# Tuning a minibinder against a Bilophila heme-binding protein

The starting design is a 66-residue minibinder that lays one of its strands alongside a strand of its target, a heme-binding protein from Bilophila. Every structure and outcome described here is a model's prediction, and none comes from an experiment.

Target sequence: MNNAIPFRAVLDVLVRLESEAAGGAPVCVAIVNRTGKLAAFLSLDGTPERAGAIAQSKAYTAMRMELTTQAFHDRLVRENLSIADFCDPGFSTLPGGVPVFDETGRCIGGVGISGRKPQEDAELAERLVQKLMGKG

Starting design: MPEVETYRDADGDHVIEIQIGDKPIIIVMLHPSVEEVEGKDFDLSLSGYVFRLHFRDGKVYVRVVN

In silico complex, binder last:
Amino acid sequence: MNNAIPFRAVLDVLVRLESEAAGGAPVCVAIVNRTGKLAAFLSLDGTPERAGAIAQSKAYTAMRMELTTQAFHDRLVRENLSIADFCDPGFSTLPGGVPVFDETGRCIGGVGISGRKPQEDAELAERLVQKLMGKG
Amino acid sequence: MPEVETYRDADGDHVIEIQIGDKPIIIVMLHPSVEEVEGKDFDLSLSGYVFRLHFRDGKVYVRVVN
């Protein structure tokens, strides 16, 4: 019935971001719900201003496509499609977006990280998401 | 001291904005069920502060507890 990311899980992502990002360049995180509305945003000090919009686009894309943004990029290459073919100006194929699934396999949102190299953003986003639904 | 603002947005969702120094932190809580949050405390640890969020009667109250 309730296909939303639990509120405690959203807070846990915010709390974990500071420790998970420690020792490297600052990042920001965006979390979107299944409708694409922003559920949370945290930008660490020193994160470039543009990273906020990018993180939100990554989270949104991952939720809409139910794929990591890396996997979405790989699909476009494999199928010889352009991102414009999907008719959504809010999409991004930069790695760093990860979908969130509940225990039944339904997508309930997305998480996006921006501020480092795309591969590093993706690794961080995947670590954060692994914790969200493992608490059952 | 952190600055905290709470309000309802156009969709009726709770918005909690926290500012620590020059960085804003935005938490939008999507239409929580009464059972999930009503009468409960949630702690959020950021940048050495602990913020306690308390939901009551359709409002959220935020205080620093350390």

On the binder's third strand, Ile26 and Val28 form backbone hydrogen bonds with target Phe41 and Ala39. Binder Met29, Val37, Phe42, Leu53 and Phe55 gather around Phe7 on a target helix, while binder Asp9, Asp11 and Asp13 form salt bridges with target Lys37. Each design below mutates the current lead, meaning the best binder so far.

1. Binder Val28 rests against target Ala39 and pairs with its backbone. Would V28W hurt the binder's grip? Yes, predicted binding weakens, and the mutation is dropped. Trp28 has no steady target contact, which suggests that its bulky ring is hard to fit into this strand pairing.

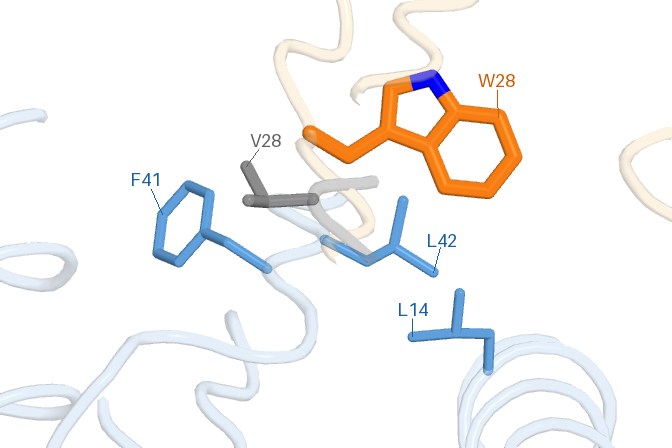
V28W is shown with the old binder laid onto the new pose, the old side chain gray, the new one orange, and target Leu14, Phe41 and Leu42 blue. In every panel, a dashed line is a polar contact in that particular model; the description keeps to bonds found in a majority of the models.

2. Binder Glu36, in a loop, hydrogen-bonds to the backbone of target Phe7. Following E36F, how does the design compare with the current lead? It is predicted to bind far worse and is set aside. Phe36 touches target Phe7, but binder Phe42 loses its hold on that residue, so the new ring may be displacing a useful one.

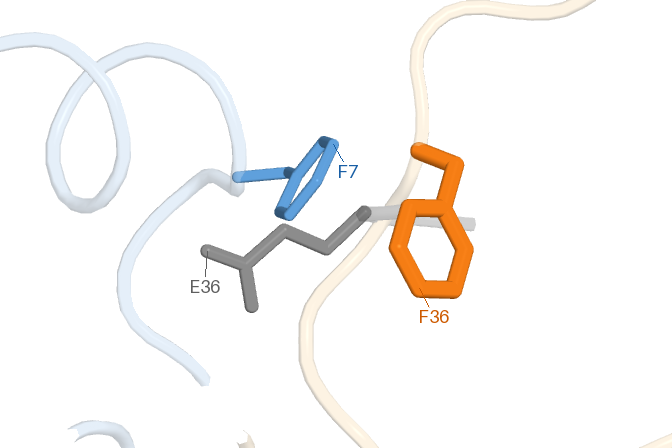
E36F is shown with target Phe7.

3. Binder His31 sits in a loop with no steady target contact. If you tried H31R, what would you anticipate? The prediction is an improvement, and this becomes the current lead. Arg31 lies against target Ala39 and pairs with its backbone, the role binder Val28 has in the starting design. Binder Pro24 and Ile25 also replace Lys23 at target Asp45. The strand seems to slide into a more favorable alignment.

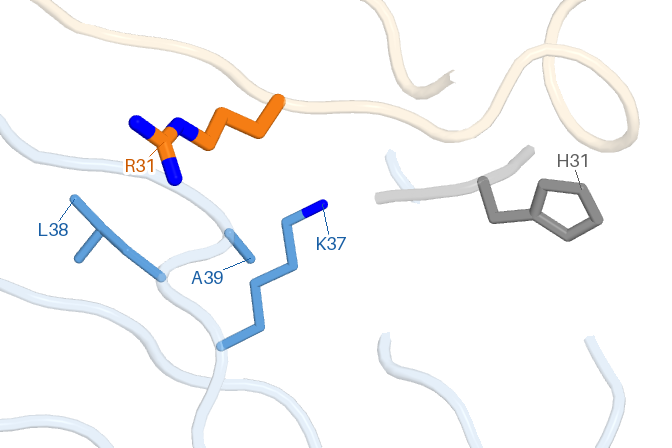
H31R is shown with target Lys37, Leu38 and Ala39.

4. Binder Asp13, on the second strand, forms a salt bridge with target Lys37. Would D13L loosen the grip? No, predicted binding improves, and the mutation is kept. Leu13 meets target Leu38, binder Met29 gains contact with target Phe41, and binder Arg31 engages target Lys37 and the Leu38 backbone. All the aspartate bridges to Lys37 disappear, so close nonpolar contact appears to be worth more here.

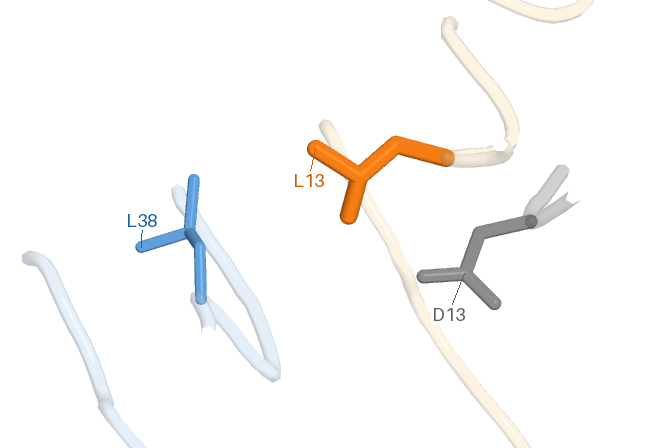
D13L is shown with target Leu38.

5. Binder Arg31 now touches target Lys37 and Ala39 and hydrogen-bonds to the backbones of Leu38 and Ala39. How does R31W compare with the current lead? Its modelled binding is far worse, so arginine stays. Trp31 holds none of these contacts, probably because a rigid ring cannot follow the path of a slender, flexible side chain.

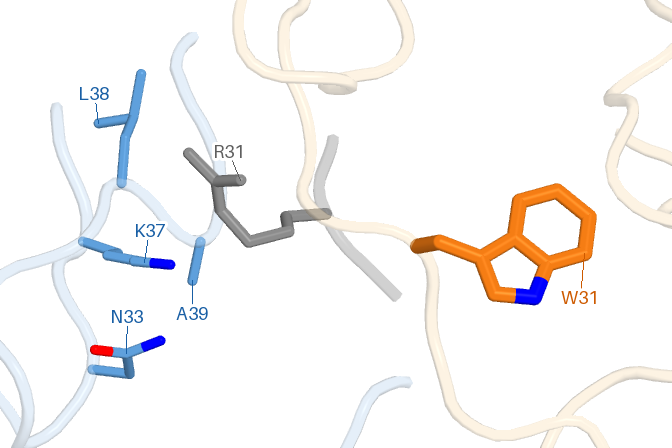
R31W is shown with target Asn33, Lys37, Leu38 and Ala39.

6. Binder Leu46, on the fourth strand, leans on target Leu42. What would you expect from L46K? A steep decline is predicted, and leucine stays. Lys46 only grazes target Glu18, and binder Arg31 loses target Lys37. The likely cost is placing a charge where two nonpolar side chains would otherwise meet.

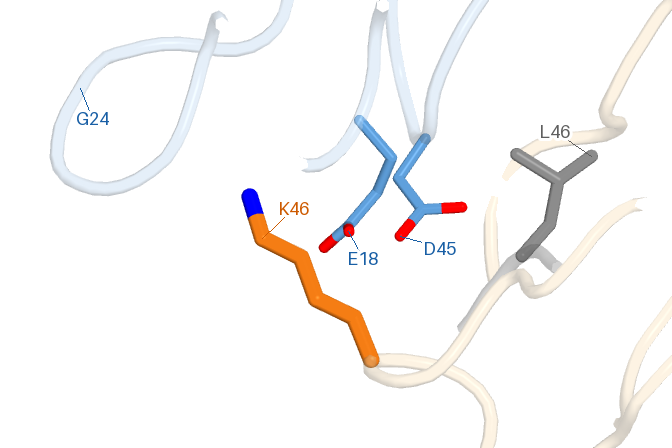
L46K is shown with target Glu18, Gly24 and Asp45.

7. Binder Leu30, on the third strand, now contacts target Phe7 and Leu11. Would L30M weaken the hold? No, binding is expected to stay about level, and the current lead stands. Met30 keeps the Phe7 contact without reaching Leu11, so another nonpolar side chain of similar size seems adequate.

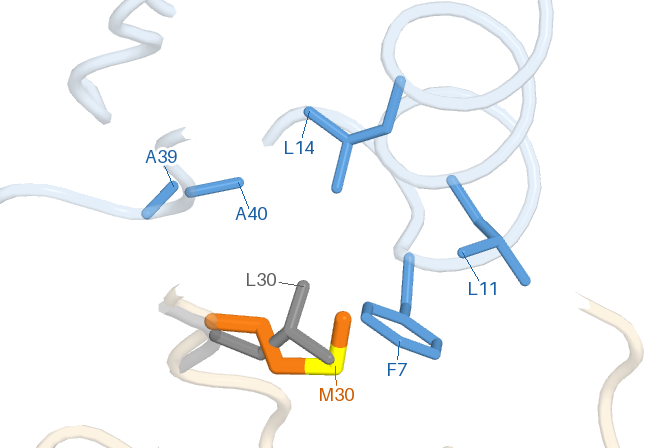
L30M is shown with target Phe7, Leu11, Leu14, Ala39 and Ala40.

8. Binder Ile26 now lies against target Asp45. After I26A, how does binding compare? It is computed to be comparable, and the mutation is not kept. Ala26 merely brushes target Leu42 and Ser43. At target Asp45, binder Pro24 loses contact while binder Ile25 gains a backbone hydrogen bond, which may offset the losses.

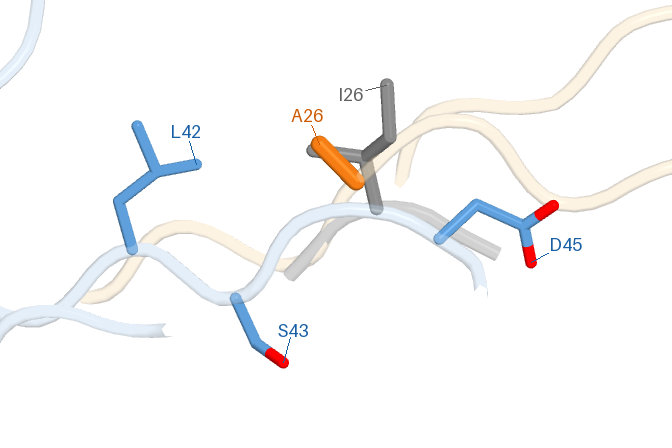
I26A is shown with target Leu42, Ser43 and Asp45.

9. Binder Leu13 sits against target Leu38. If you tried L13F, what would follow? Predicted binding declines, so leucine remains. Phe13 still reaches Leu38, but binder Arg31 no longer nestles against target Lys37 and Ala39. The larger ring may crowd this part of the interface.

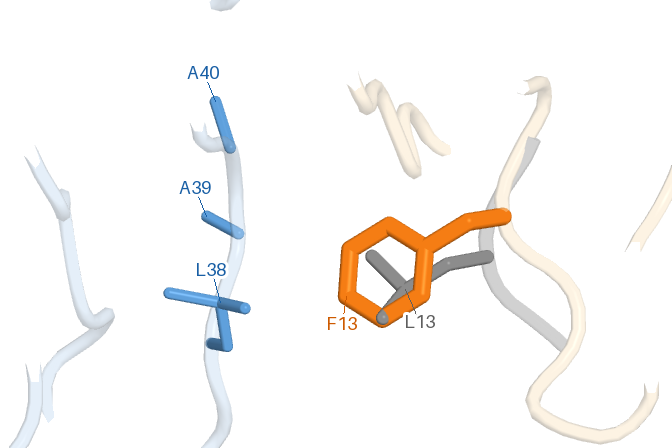
L13F is shown with target Leu38, Ala39 and Ala40.

10. Binder Met29 pairs with the backbone of target Phe41 and also rests against that residue. Would M29R hurt the grip? Yes, binding weakens in the model, and methionine stays. Arg29 preserves the backbone bond but loses the packing, suggesting that methionine's uncharged side chain better suits this aromatic neighbor.

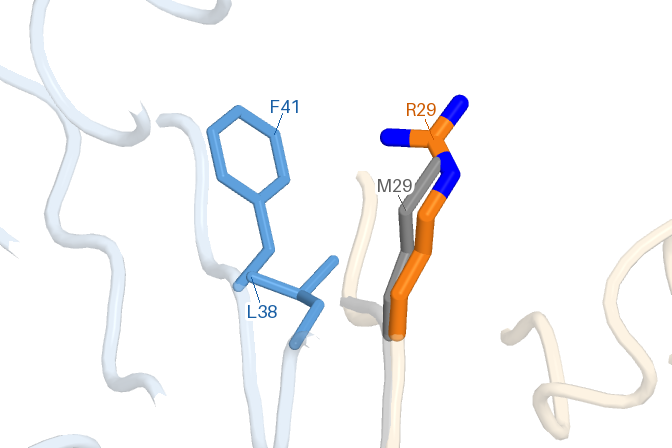
M29R is shown with target Leu38 and Phe41.

11. In the binder's loops, Ile25 skims target Ser43, while Glu36 touches target Phe7 and bonds to its backbone. How does I25K with E36Q compare with the current lead? Predicted binding is similar, and neither is kept. Lys25 lightly meets target Ser43 and Asp45, and binder Lys23 gains a salt bridge to Asp45. Gln36 stays against Phe7 without the hydrogen bond, hinting that this bond's loss alone does not explain E36F.

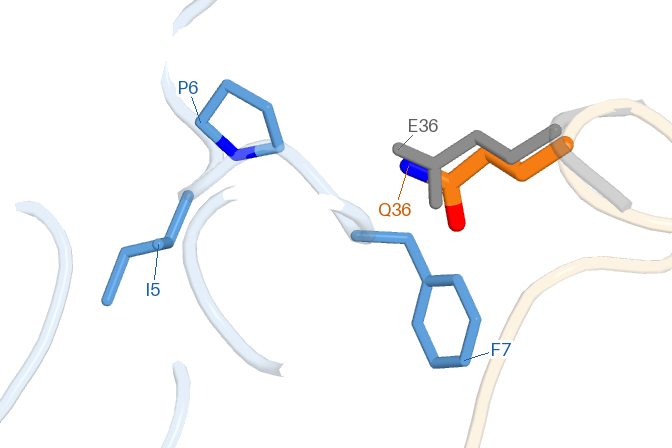
E36Q is shown with target Ile5, Pro6 and Phe7.

12. Binder Phe42, on the fourth strand, covers target Phe7, Arg8 and Leu11. What would you anticipate from F42Y? Essentially no change is predicted, so the current lead holds. Tyr42 covers the same residues, presumably because the ring does the work and the hydroxyl finds room.

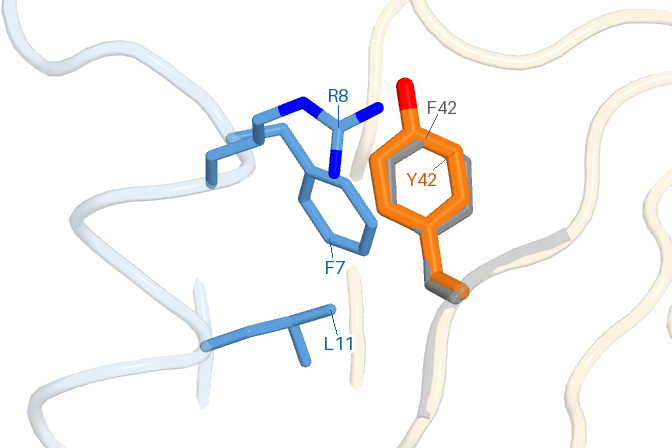
F42Y is shown with target Phe7, Arg8 and Leu11.

13. Binder Ser47, in a loop, hydrogen-bonds to target Glu18 through both backbone and side chain. Would S47A cost any grip? No, modelled binding holds steady, and the current lead is unchanged. Ala47 retains the backbone bond, so the serine hydroxyl appears dispensable.

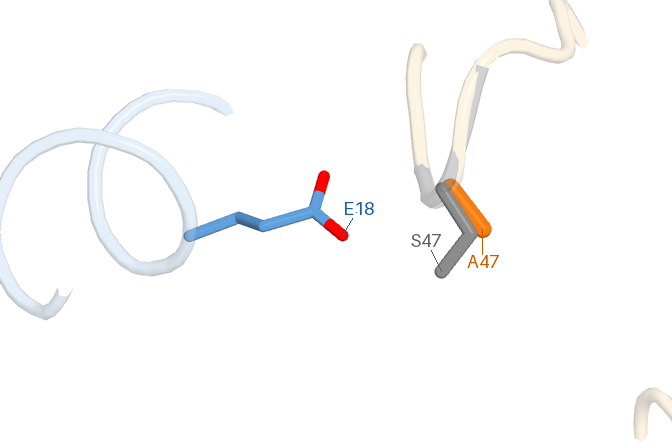
S47A is shown with target Glu18.

14. Binder Phe55, on the fifth strand, presses against target Phe7. Following F55Q, how does the design compare? It is predicted to bind far worse and is dropped. Gln55 makes no steady target contact. A polar amide probably leaves a gap in the nonpolar cluster around Phe7, which new contacts elsewhere do not make up for.

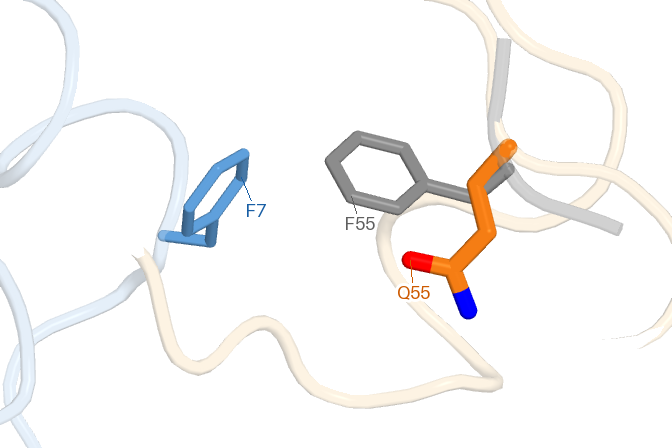
F55Q is shown with target Phe7.

15. Binder Pro32 touches target Phe7 from a loop, and binder Phe42 spans target Phe7, Arg8 and Leu11. What would you expect from P32L with F42E? The prediction is a large decline, and both are discarded. Both positions keep their partners, and Glu42 adds a salt bridge to Arg8, but binder Met29, Leu30 and Arg31 each lose some packing. A charge beside the nonpolar patch may be responsible, though the loss of proline could also matter.

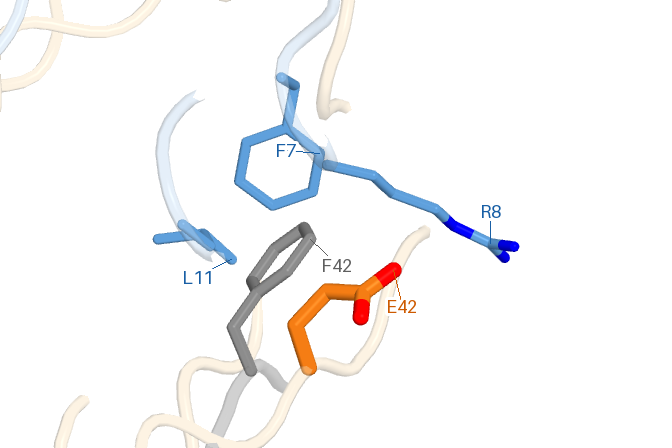
F42E is shown with target Phe7, Arg8 and Leu11.

16. Binder Ile26 contacts target Asp45, while binder Ser45, on the fourth strand, just reaches target Val15 and Glu18. Would I26V with S45L hurt binding? No, it is expected to hold, and the current lead stays. Val26 keeps the Asp45 contact and Leu45 only grazes Val15, so the added bulk seems to find little use.

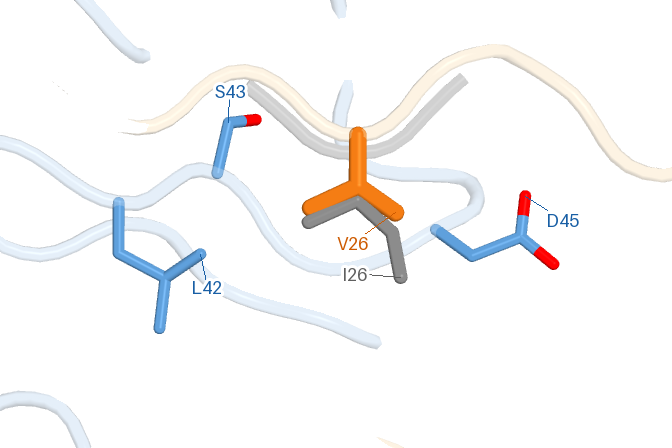
I26V is shown with target Leu42, Ser43 and Asp45.

17. Binder Lys23, in a loop, lies against target Asp45 in the current lead, and binder Ser45 brushes target Val15 and Glu18. How does K23R with S45P compare? It is predicted to bind better and becomes the current lead. Arg23 forms a salt bridge with Asp45, and Pro45 settles onto Val15. Binder Ile27 and Leu46 also gain contacts with target Phe41 and Glu18, respectively. Either mutation, or both, could account for the gain.

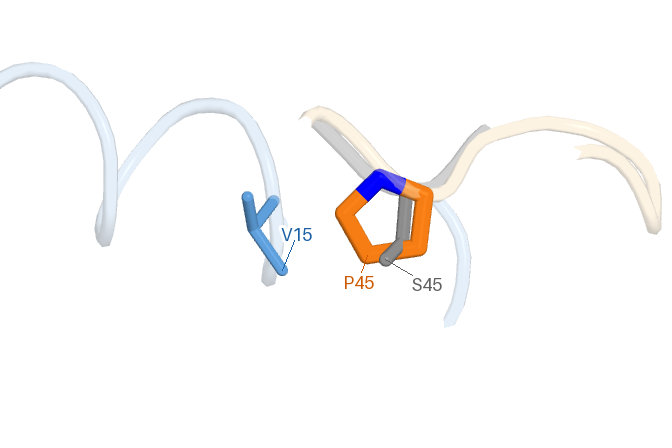
S45P is shown with target Val15.

18. Binder Phe42 still lies across target Phe7, Arg8 and Leu11. If you tried F42W, what would happen? Computed binding is essentially unchanged, and phenylalanine stays. Trp42 meets the same residues, suggesting that this site accepts aromatic rings of different sizes.

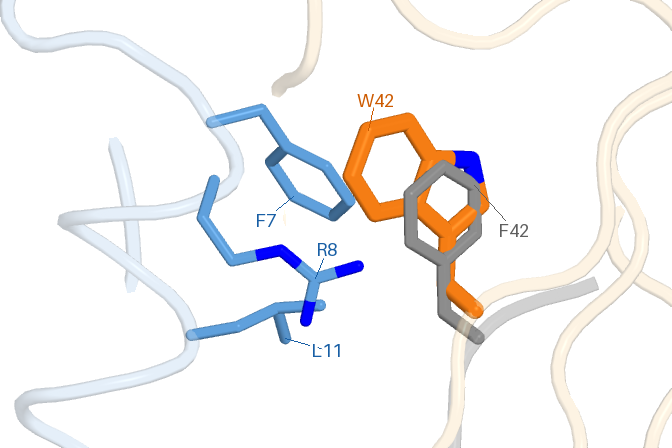
F42W is shown with target Phe7, Arg8 and Leu11.

19. Binder Ile26 touches target Asp45, and binder Met29 both pairs with and leans on target Phe41. Would I26A with M29W hurt the grip? Yes, predicted binding falls sharply, and neither is kept. Ala26 skims target Ser43 and Trp29 keeps both Phe41 interactions, but binder Pro24, Ile27 and Arg31 lose target Gly46, Phe41 and Lys37, respectively. Since I26A alone is neutral in an earlier lead, tryptophan's bulk is the likelier cause.

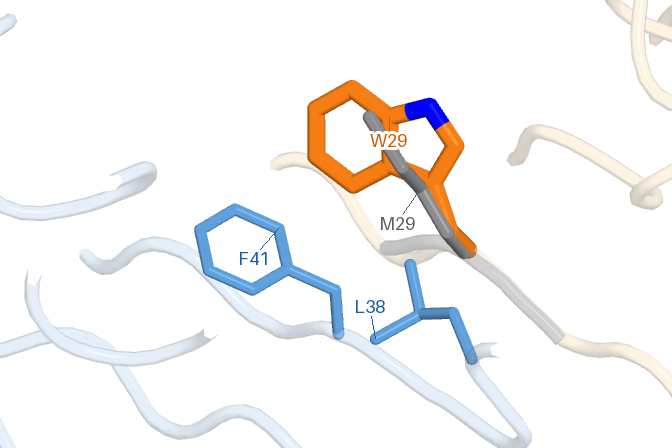
M29W is shown with target Leu38 and Phe41.

The best of the series is design 17, which carries D13L, K23R, H31R and S45P. It is predicted to bind far better than the starting design, and its interface is modelled with confidence.

Final design: MPEVETYRDADGLHVIEIQIGDRPIIIVMLRPSVEEVEGKDFDLPLSGYVFRLHFRDGKVYVRVVN

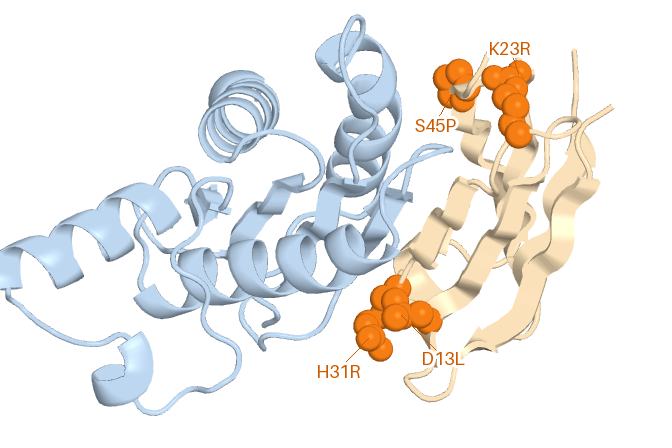
The final complex is shown with the target pale blue, the binder pale orange, and the side chains that differ from the start as orange spheres.

For this target, the predictions favor a paired strand beside a nonpolar cluster. Binder Ile27, Met29 and Arg31 bond backbone to backbone with target Ser43, Phe41 and Ala39. Of the side chains tried, methionine does best at binder position 29, arginine at 31, and leucine at 13, against target Leu38. Around target Phe7, the favored binder has phenylalanine at 55, an aromatic ring at 42, and leucine or methionine at 30. Binder Leu46 covers target Leu42, and binder Arg23 and Pro45, tested only together, are favored opposite target Asp45 and Val15. Binder positions 26 and 47 tolerate smaller side chains.

The predictions argue against large rings at binder positions 13, 28, 31, 36 and probably 29, and against charged or polar replacements at 29, 46 and 55. They also suggest that a salt bridge is a poor trade when it costs close packing nearby.